Substitutions in a minibinder against bacterial ribosomal protein uL22

The starting design was a 63-residue minibinder that laid one strand and two helices against the bacterial large ribosomal subunit protein uL22. All structures and outcomes here were computed, and none was measured.

Target: MEEKVQSRPKRSILHRTRKQEEASRPVIEARAVARYVRISPFKARAVINAIRGKSVTEAQAILQFSSKKAARIILKVLNSAIANAQNNHGLNPESLYVSQCYVDEGPRLKRLWPRGRGRADILLKRMSHITVVVRDKSKERELSQ

Starting design: DEEEVEFTPEEMIFINLEDMEDDAEMIMEYLEEGDYEKAYQFLAEFVENFEDVAELIEDLIEQ

The binder's strand paired with the target backbone at Arg31 and Val33, while binder Val5 and Phe7 rested against the target helix carrying Ile73, Lys76 and Val77. The first helix ran past target Ser67, Lys69 and Arg72. The second lay against target Trp113 and presented acidic side chains to target Arg38, Lys43, Arg111 and Lys125. This design was the first incumbent.

1. Bearing the Glu62 to Ala substitution, the binder was predicted to bind with about unchanged strength. Neither side chain, at the end of the second helix, made steady contact with the target. The incumbent was kept.

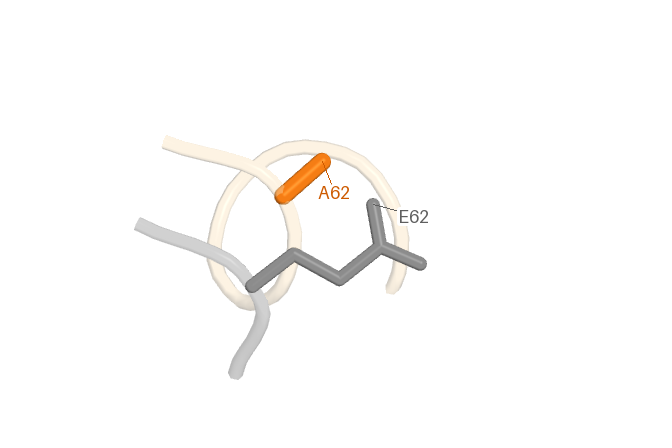
Binder Glu62 to Ala, with the old side chain gray and the new one orange; target residues, blue in close-ups, are too distant to appear here. Throughout, dashed lines are the polar contacts of just the one model drawn; the text follows the consensus of the predictions, so the two can differ.

2. Following Glu3 to Val, the binder was expected to bind about as tightly as the incumbent, which stayed. Valine preserved the strand's backbone hydrogen bonds to target Arg31 and Val33 and its packing against Ala32 and Asn84, and also reached Ser80. The backbone probably mattered more here than the charge.

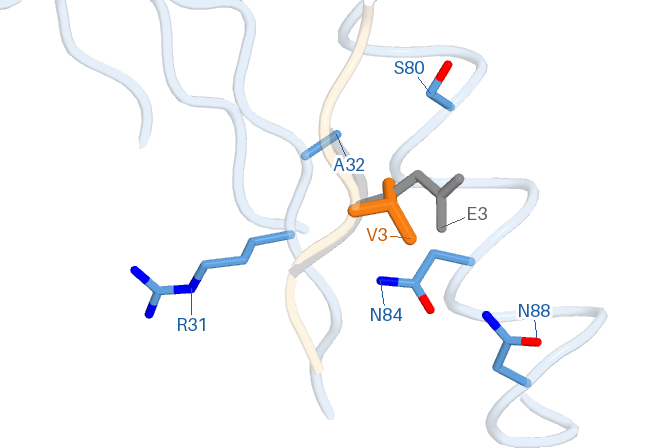
Binder Glu3 to Val beside target Arg31, Ala32, Ser80 and Asn84.

3. The Asp23 to Asn variant gained a great deal of predicted affinity and became the incumbent. Neither residue at this first-helix position steadily touched the target. Binder Asp1 gained packing against target His89, while binder Glu11 and Glu45 lost packing against target Lys76 and Lys43, respectively. These shifts did not explain so large a gain.

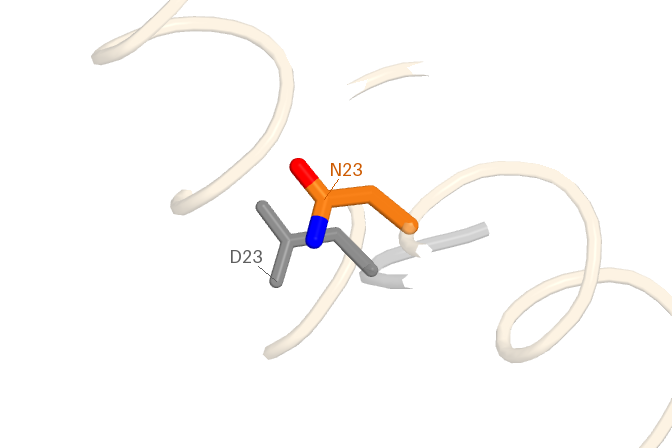
Binder Asp23 to Asn, with no target residue close enough to draw.

4. If tested, the candidate combining Glu2 to Lys, Glu3 to Asp and Glu45 to Leu was expected to come out far behind the incumbent. In the strand, Lys2 gave up the salt bridge to target Arg35, and Asp3 lost backbone pairing with target Arg31. In the second helix, Leu45 lost the bridge to target Lys43. Any of these losses could have contributed.

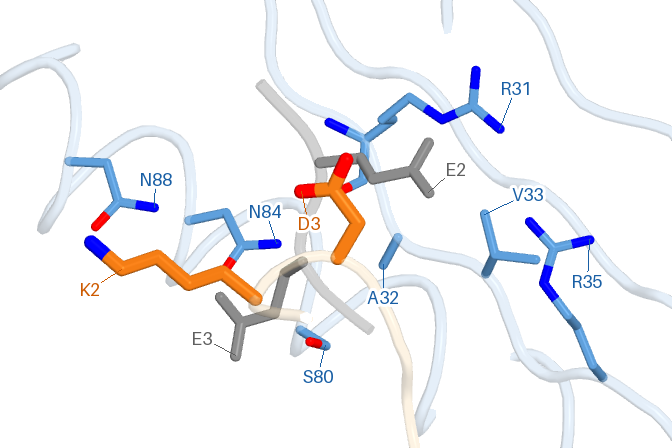
Binder Glu2 to Lys and Glu3 to Asp near target Arg31, Val33, Arg35 and Asn84.

5. As a result of Glu4 to Leu, predicted affinity roughly held. This strand position traded its salt bridge with target Arg35 for glancing contact with Val33 and Arg35. The bridge appeared dispensable, perhaps because binder Glu2 engaged the same arginine. The substitution was not retained.

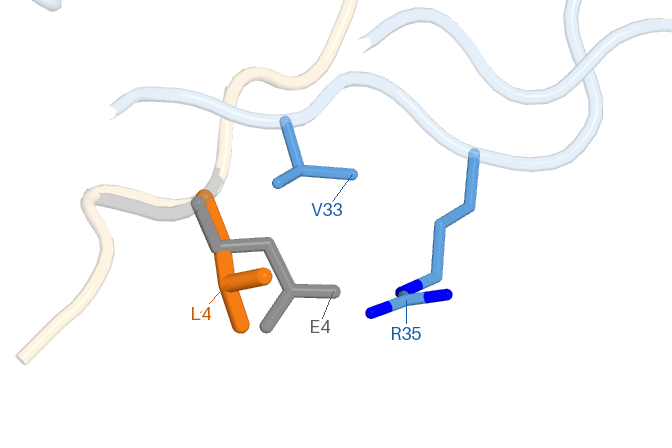
Binder Glu4 to Leu beside target Val33 and Arg35.

6. Bearing Asp19 to Glu, Ile27 to Thr and Glu45 to Asp, the binder was predicted to bind more strongly, and all three were carried forward. In the first helix, Glu19 stayed against target Lys69, added a hydrogen bond to its backbone and reached Lys68, while nearby binder Asp22 engaged target Ser67. Binder position 27 remained out of contact, and Asp45 kept the bridge to target Lys43. Glutamate's extra reach was a plausible cause, but that substitution was not isolated.

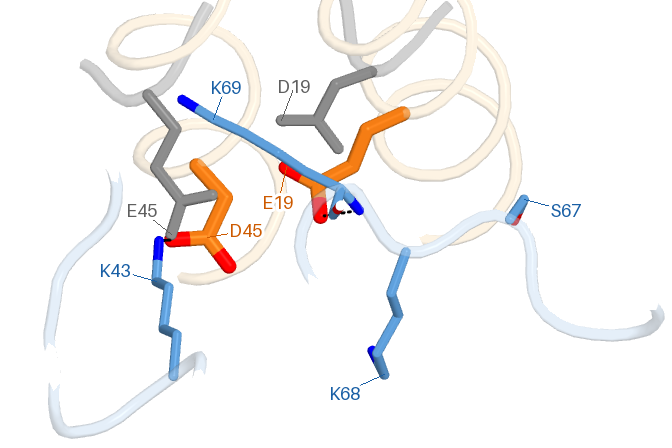
Binder Asp19 to Glu and Glu45 to Asp with target Lys43, Ser67, Lys68 and Lys69.

7. Following Thr8 to Ser, modelled binding was about as tight as before. This loop position had no lasting target contact with or without threonine's methyl group. The incumbent stayed.

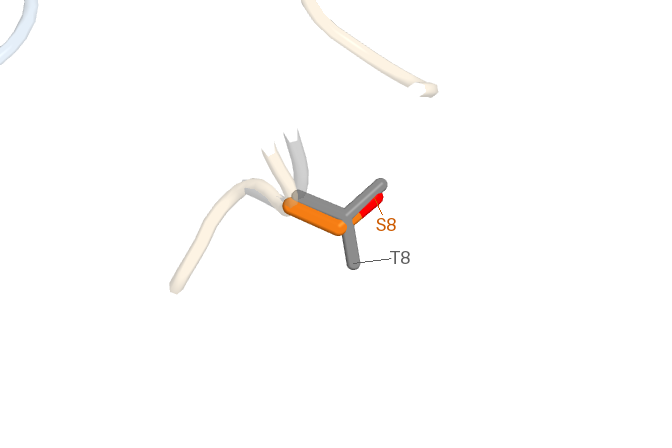
Binder Thr8 to Ser, with no target residue within drawing range.

8. The Asp59 to Glu variant lost much predicted affinity and was set aside. The substitution lengthened a second-helix side chain without changing its charge. Neither version held a steady target contact, so the contacts left the loss unexplained.

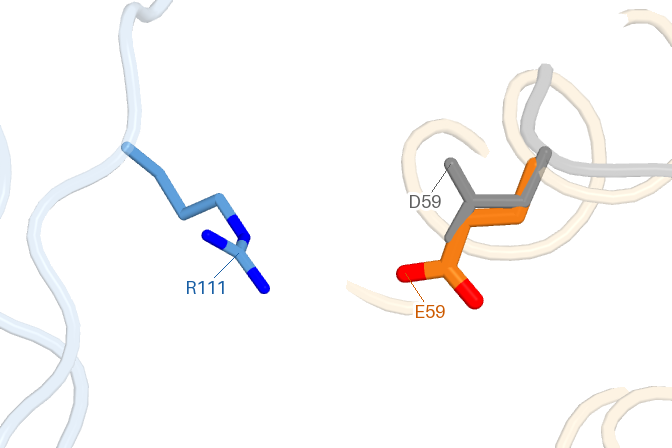
Binder Asp59 to Glu with target Arg111.

9. If tested, Glu48 to Trp was expected to fall far behind the incumbent. The glutamate had linked the second helix to target Arg38 and Lys43 through salt bridges. Tryptophan instead lay against target Trp113, Leu123 and Lys125. Aromatic packing apparently could not replace charge pairing on this basic surface.

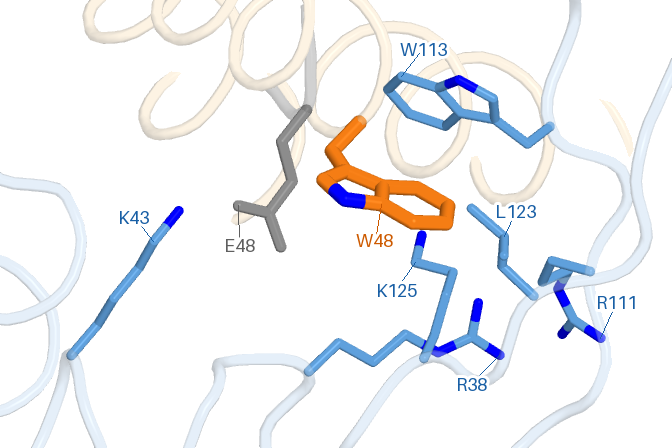
Binder Glu48 to Trp among target Arg38, Lys43, Trp113, Leu123 and Lys125.

10. As a result of Glu51 to Leu, Leu56 to Ser and Asp59 to Glu, all in the second helix, computed affinity decreased sharply. Glu51 had bridged to target Lys125 and rested against Trp113, whereas leucine only grazed target Arg111. Binder positions 56 and 59 had no steady target contacts before or after. Since Asp59 to Glu was very costly alone, the loss could not be assigned to the missing bridge.

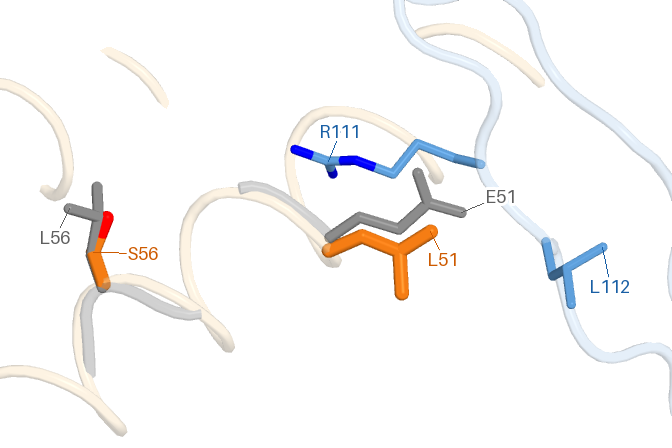
Binder Glu51 to Leu and Leu56 to Ser near target Arg111 and Leu112, with the old binder laid onto the new pose.

11. Bearing Val5 to Met, Asn16 to Glu and Glu19 to Gln, the binder was predicted to bind far less strongly. In the incumbent's strand, Val5 had nestled among target Val33, Ala34, Lys76 and Val77, and in its first helix Asn16 and Glu19 had hydrogen-bonded to target Lys69. The candidate could not be placed reliably on the target, so its new contacts were unknown.

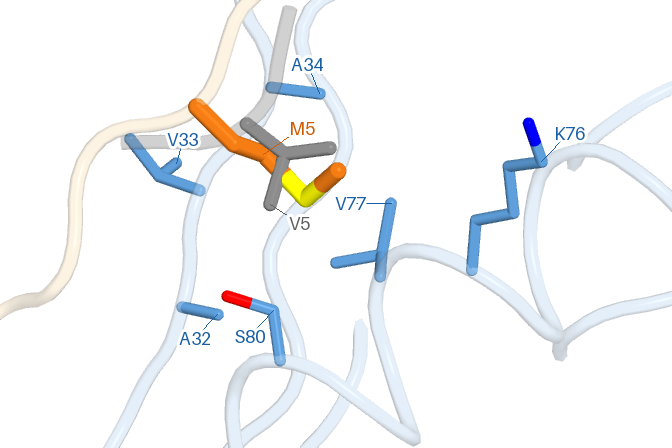
Binder Val5 to Met among target Val33, Ala34, Lys76 and Val77.

12. Following Glu48 to Leu, Asp52 to Ser and Glu55 to Arg, the binder was expected to bind far less tightly. Together, these second-helix acids had bridged to target Arg38, Lys43, Lys69, Arg111 and Lys125. Leu48 now leaned on target Arg111 and Leu123, Ser52 only brushed target Arg38 and Lys125, and Arg55 found no steady partner. Stripping negative charge from this face was the likely cause.

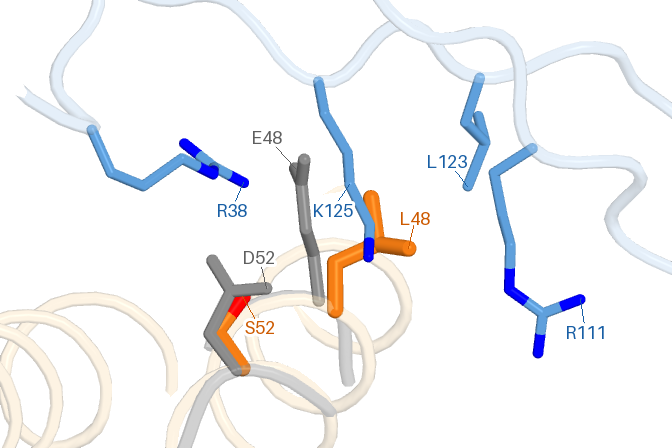
Binder Glu48 to Leu and Asp52 to Ser near target Arg38, Arg111, Leu123 and Lys125, with the old binder laid onto the new pose.

13. The Asp52 to Gln variant suffered a large loss of predicted affinity. Aspartate had formed salt bridges with target Arg38, Lys69 and Lys125. Neutral glutamine offered hydrogen bonds to Lys69 and the Arg38 backbone instead, and binder Glu48 also lost its bridge to Arg38. This suggested that the site needed a compact, charged group.

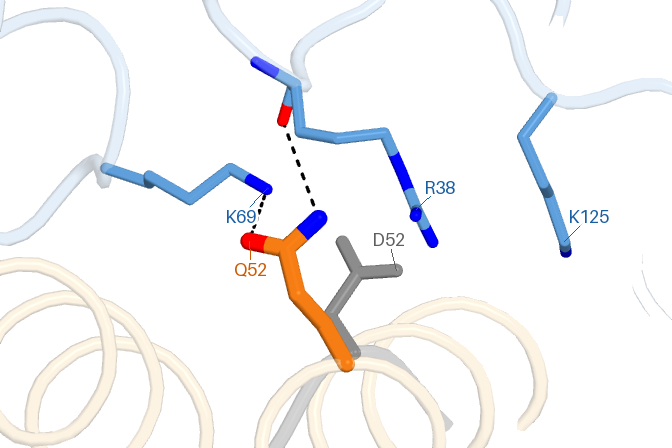
Binder Asp52 to Gln among target Arg38, Lys69 and Lys125.

14. If tested, Asp1 to Ser was expected to come out about level with the incumbent, which was kept. A backbone hydrogen bond to target Asn84 gave way to light contact with target Arg31, Asn84 and His89. The binder's first residue seemed to contribute little.

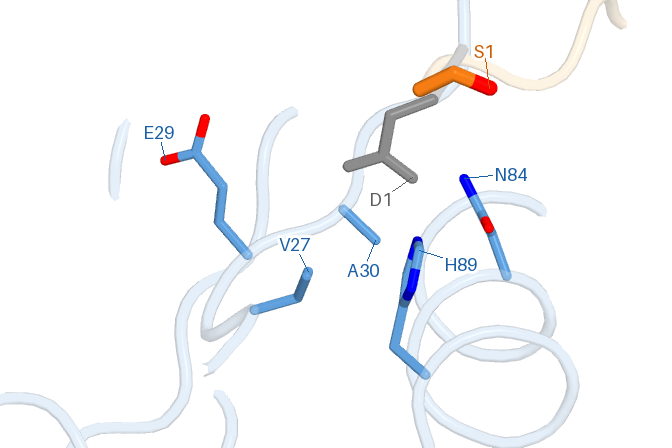
Binder Asp1 to Ser near target Glu29, Asn84 and His89.

15. As a result of Val5 to Tyr, Asp22 to Asn and Glu51 to Gln, predicted affinity decreased steeply. Tyr5 kept its backbone pairing and its contact with target Lys76, but exchanged packing against Val33, Ala34 and Val77 for Ser80, perhaps because the ring was too large. Asn22 lost the hydrogen bond to target Ser67, and Gln51 the bridge to target Lys125. Their separate costs were unresolved.

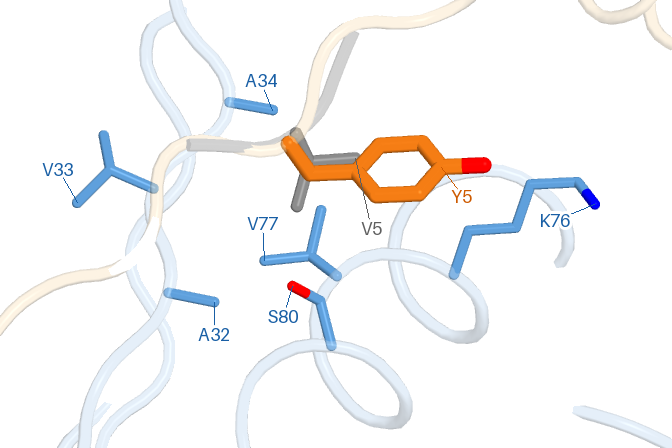
Binder Val5 to Tyr among target Val33, Ala34, Lys76, Val77 and Ser80.

16. Bearing Phe7 to Asp, the binder was predicted to bind far more weakly. From the loop after the strand, the phenyl ring had covered target Ile73 and Lys76. A small carboxylate is poorly suited to such nonpolar packing, and no dependable bound arrangement emerged.

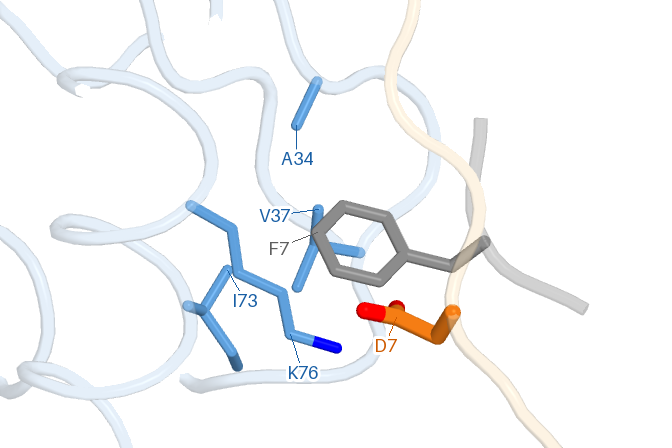
Binder Phe7 to Asp near target Ala34, Val37, Ile73 and Lys76.

17. Following Phe7 to Lys, modelled binding was far less tight than the incumbent's, and the binder's placement was again uncertain. Since both charges fared badly, losing the ring against target Ile73 and Lys76 seemed more important than the sign of the charge.

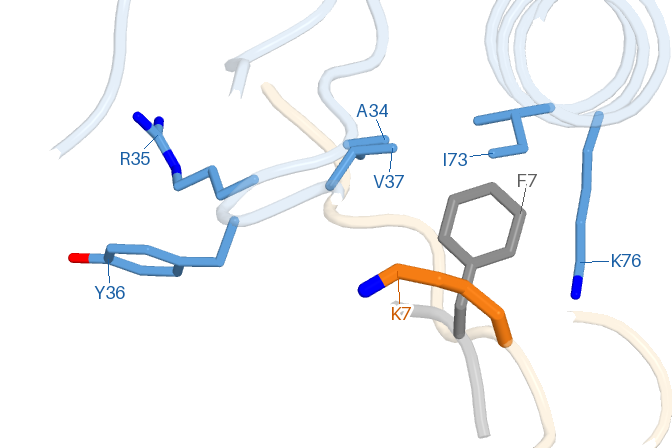
Binder Phe7 to Lys near target Ala34, Val37, Ile73 and Lys76.

18. The Glu19 to Gln variant lost predicted affinity by a wide margin. Glutamine kept the hydrogen bond to the target Lys69 backbone but no longer packed against Lys68 or Lys69, and binder Asp22 let go of target Ser67. The two side chains are similar in length, so negative charge beside these lysines probably mattered. This substitution could also have accounted for much of the loss in candidate 11.

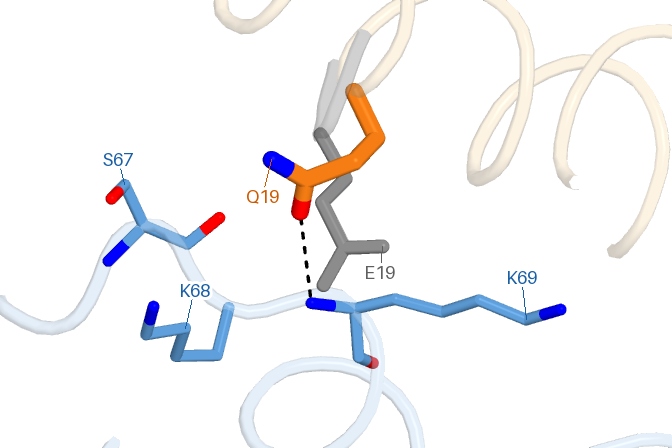
Binder Glu19 to Gln beside target Ser67, Lys68 and Lys69.

The best design overall was candidate 6, predicted to bind far more strongly than the starting design, with a confidently modelled interface. It carried Asp19 to Glu, Asp23 to Asn, Ile27 to Thr and Glu45 to Asp.

Final design: DEEEVEFTPEEMIFINLEEMEDNAEMTMEYLEEGDYEKAYQFLADFVENFEDVAELIEDLIEQ

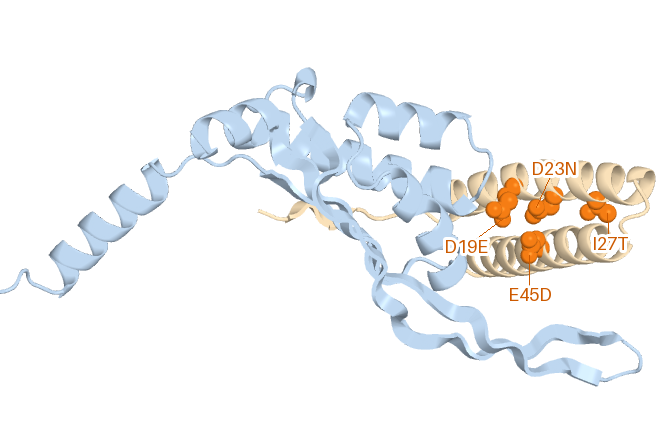
The final complex, with the target pale blue, the binder pale orange and the side chains that differ from the start as orange spheres.

The predictions favored a binder strand paired with target Arg31 and Val33, followed by a nonpolar anchor, Phe7, against target Ile73 and Lys76. Compact Val5 appeared to suit the adjoining site, although it was only changed in combination. On the helices they favored acids facing the target's basic residues: binder Glu19 beside Lys68 and Lys69, Glu48 toward Arg38 and Lys43, and Asp52 among Arg38, Lys69 and Lys125. They also preferred Asn to Asp at binder position 23 and Asp to Glu at 59, for reasons the contacts did not reveal. Binder positions 1, 3, 4, 8 and 62 each tolerated the substitution tried alone there. The predictions argued against placing a charge at position 7, turning the acids at 19 or 52 into glutamine, and trading the salt bridges at 48 for hydrophobic bulk.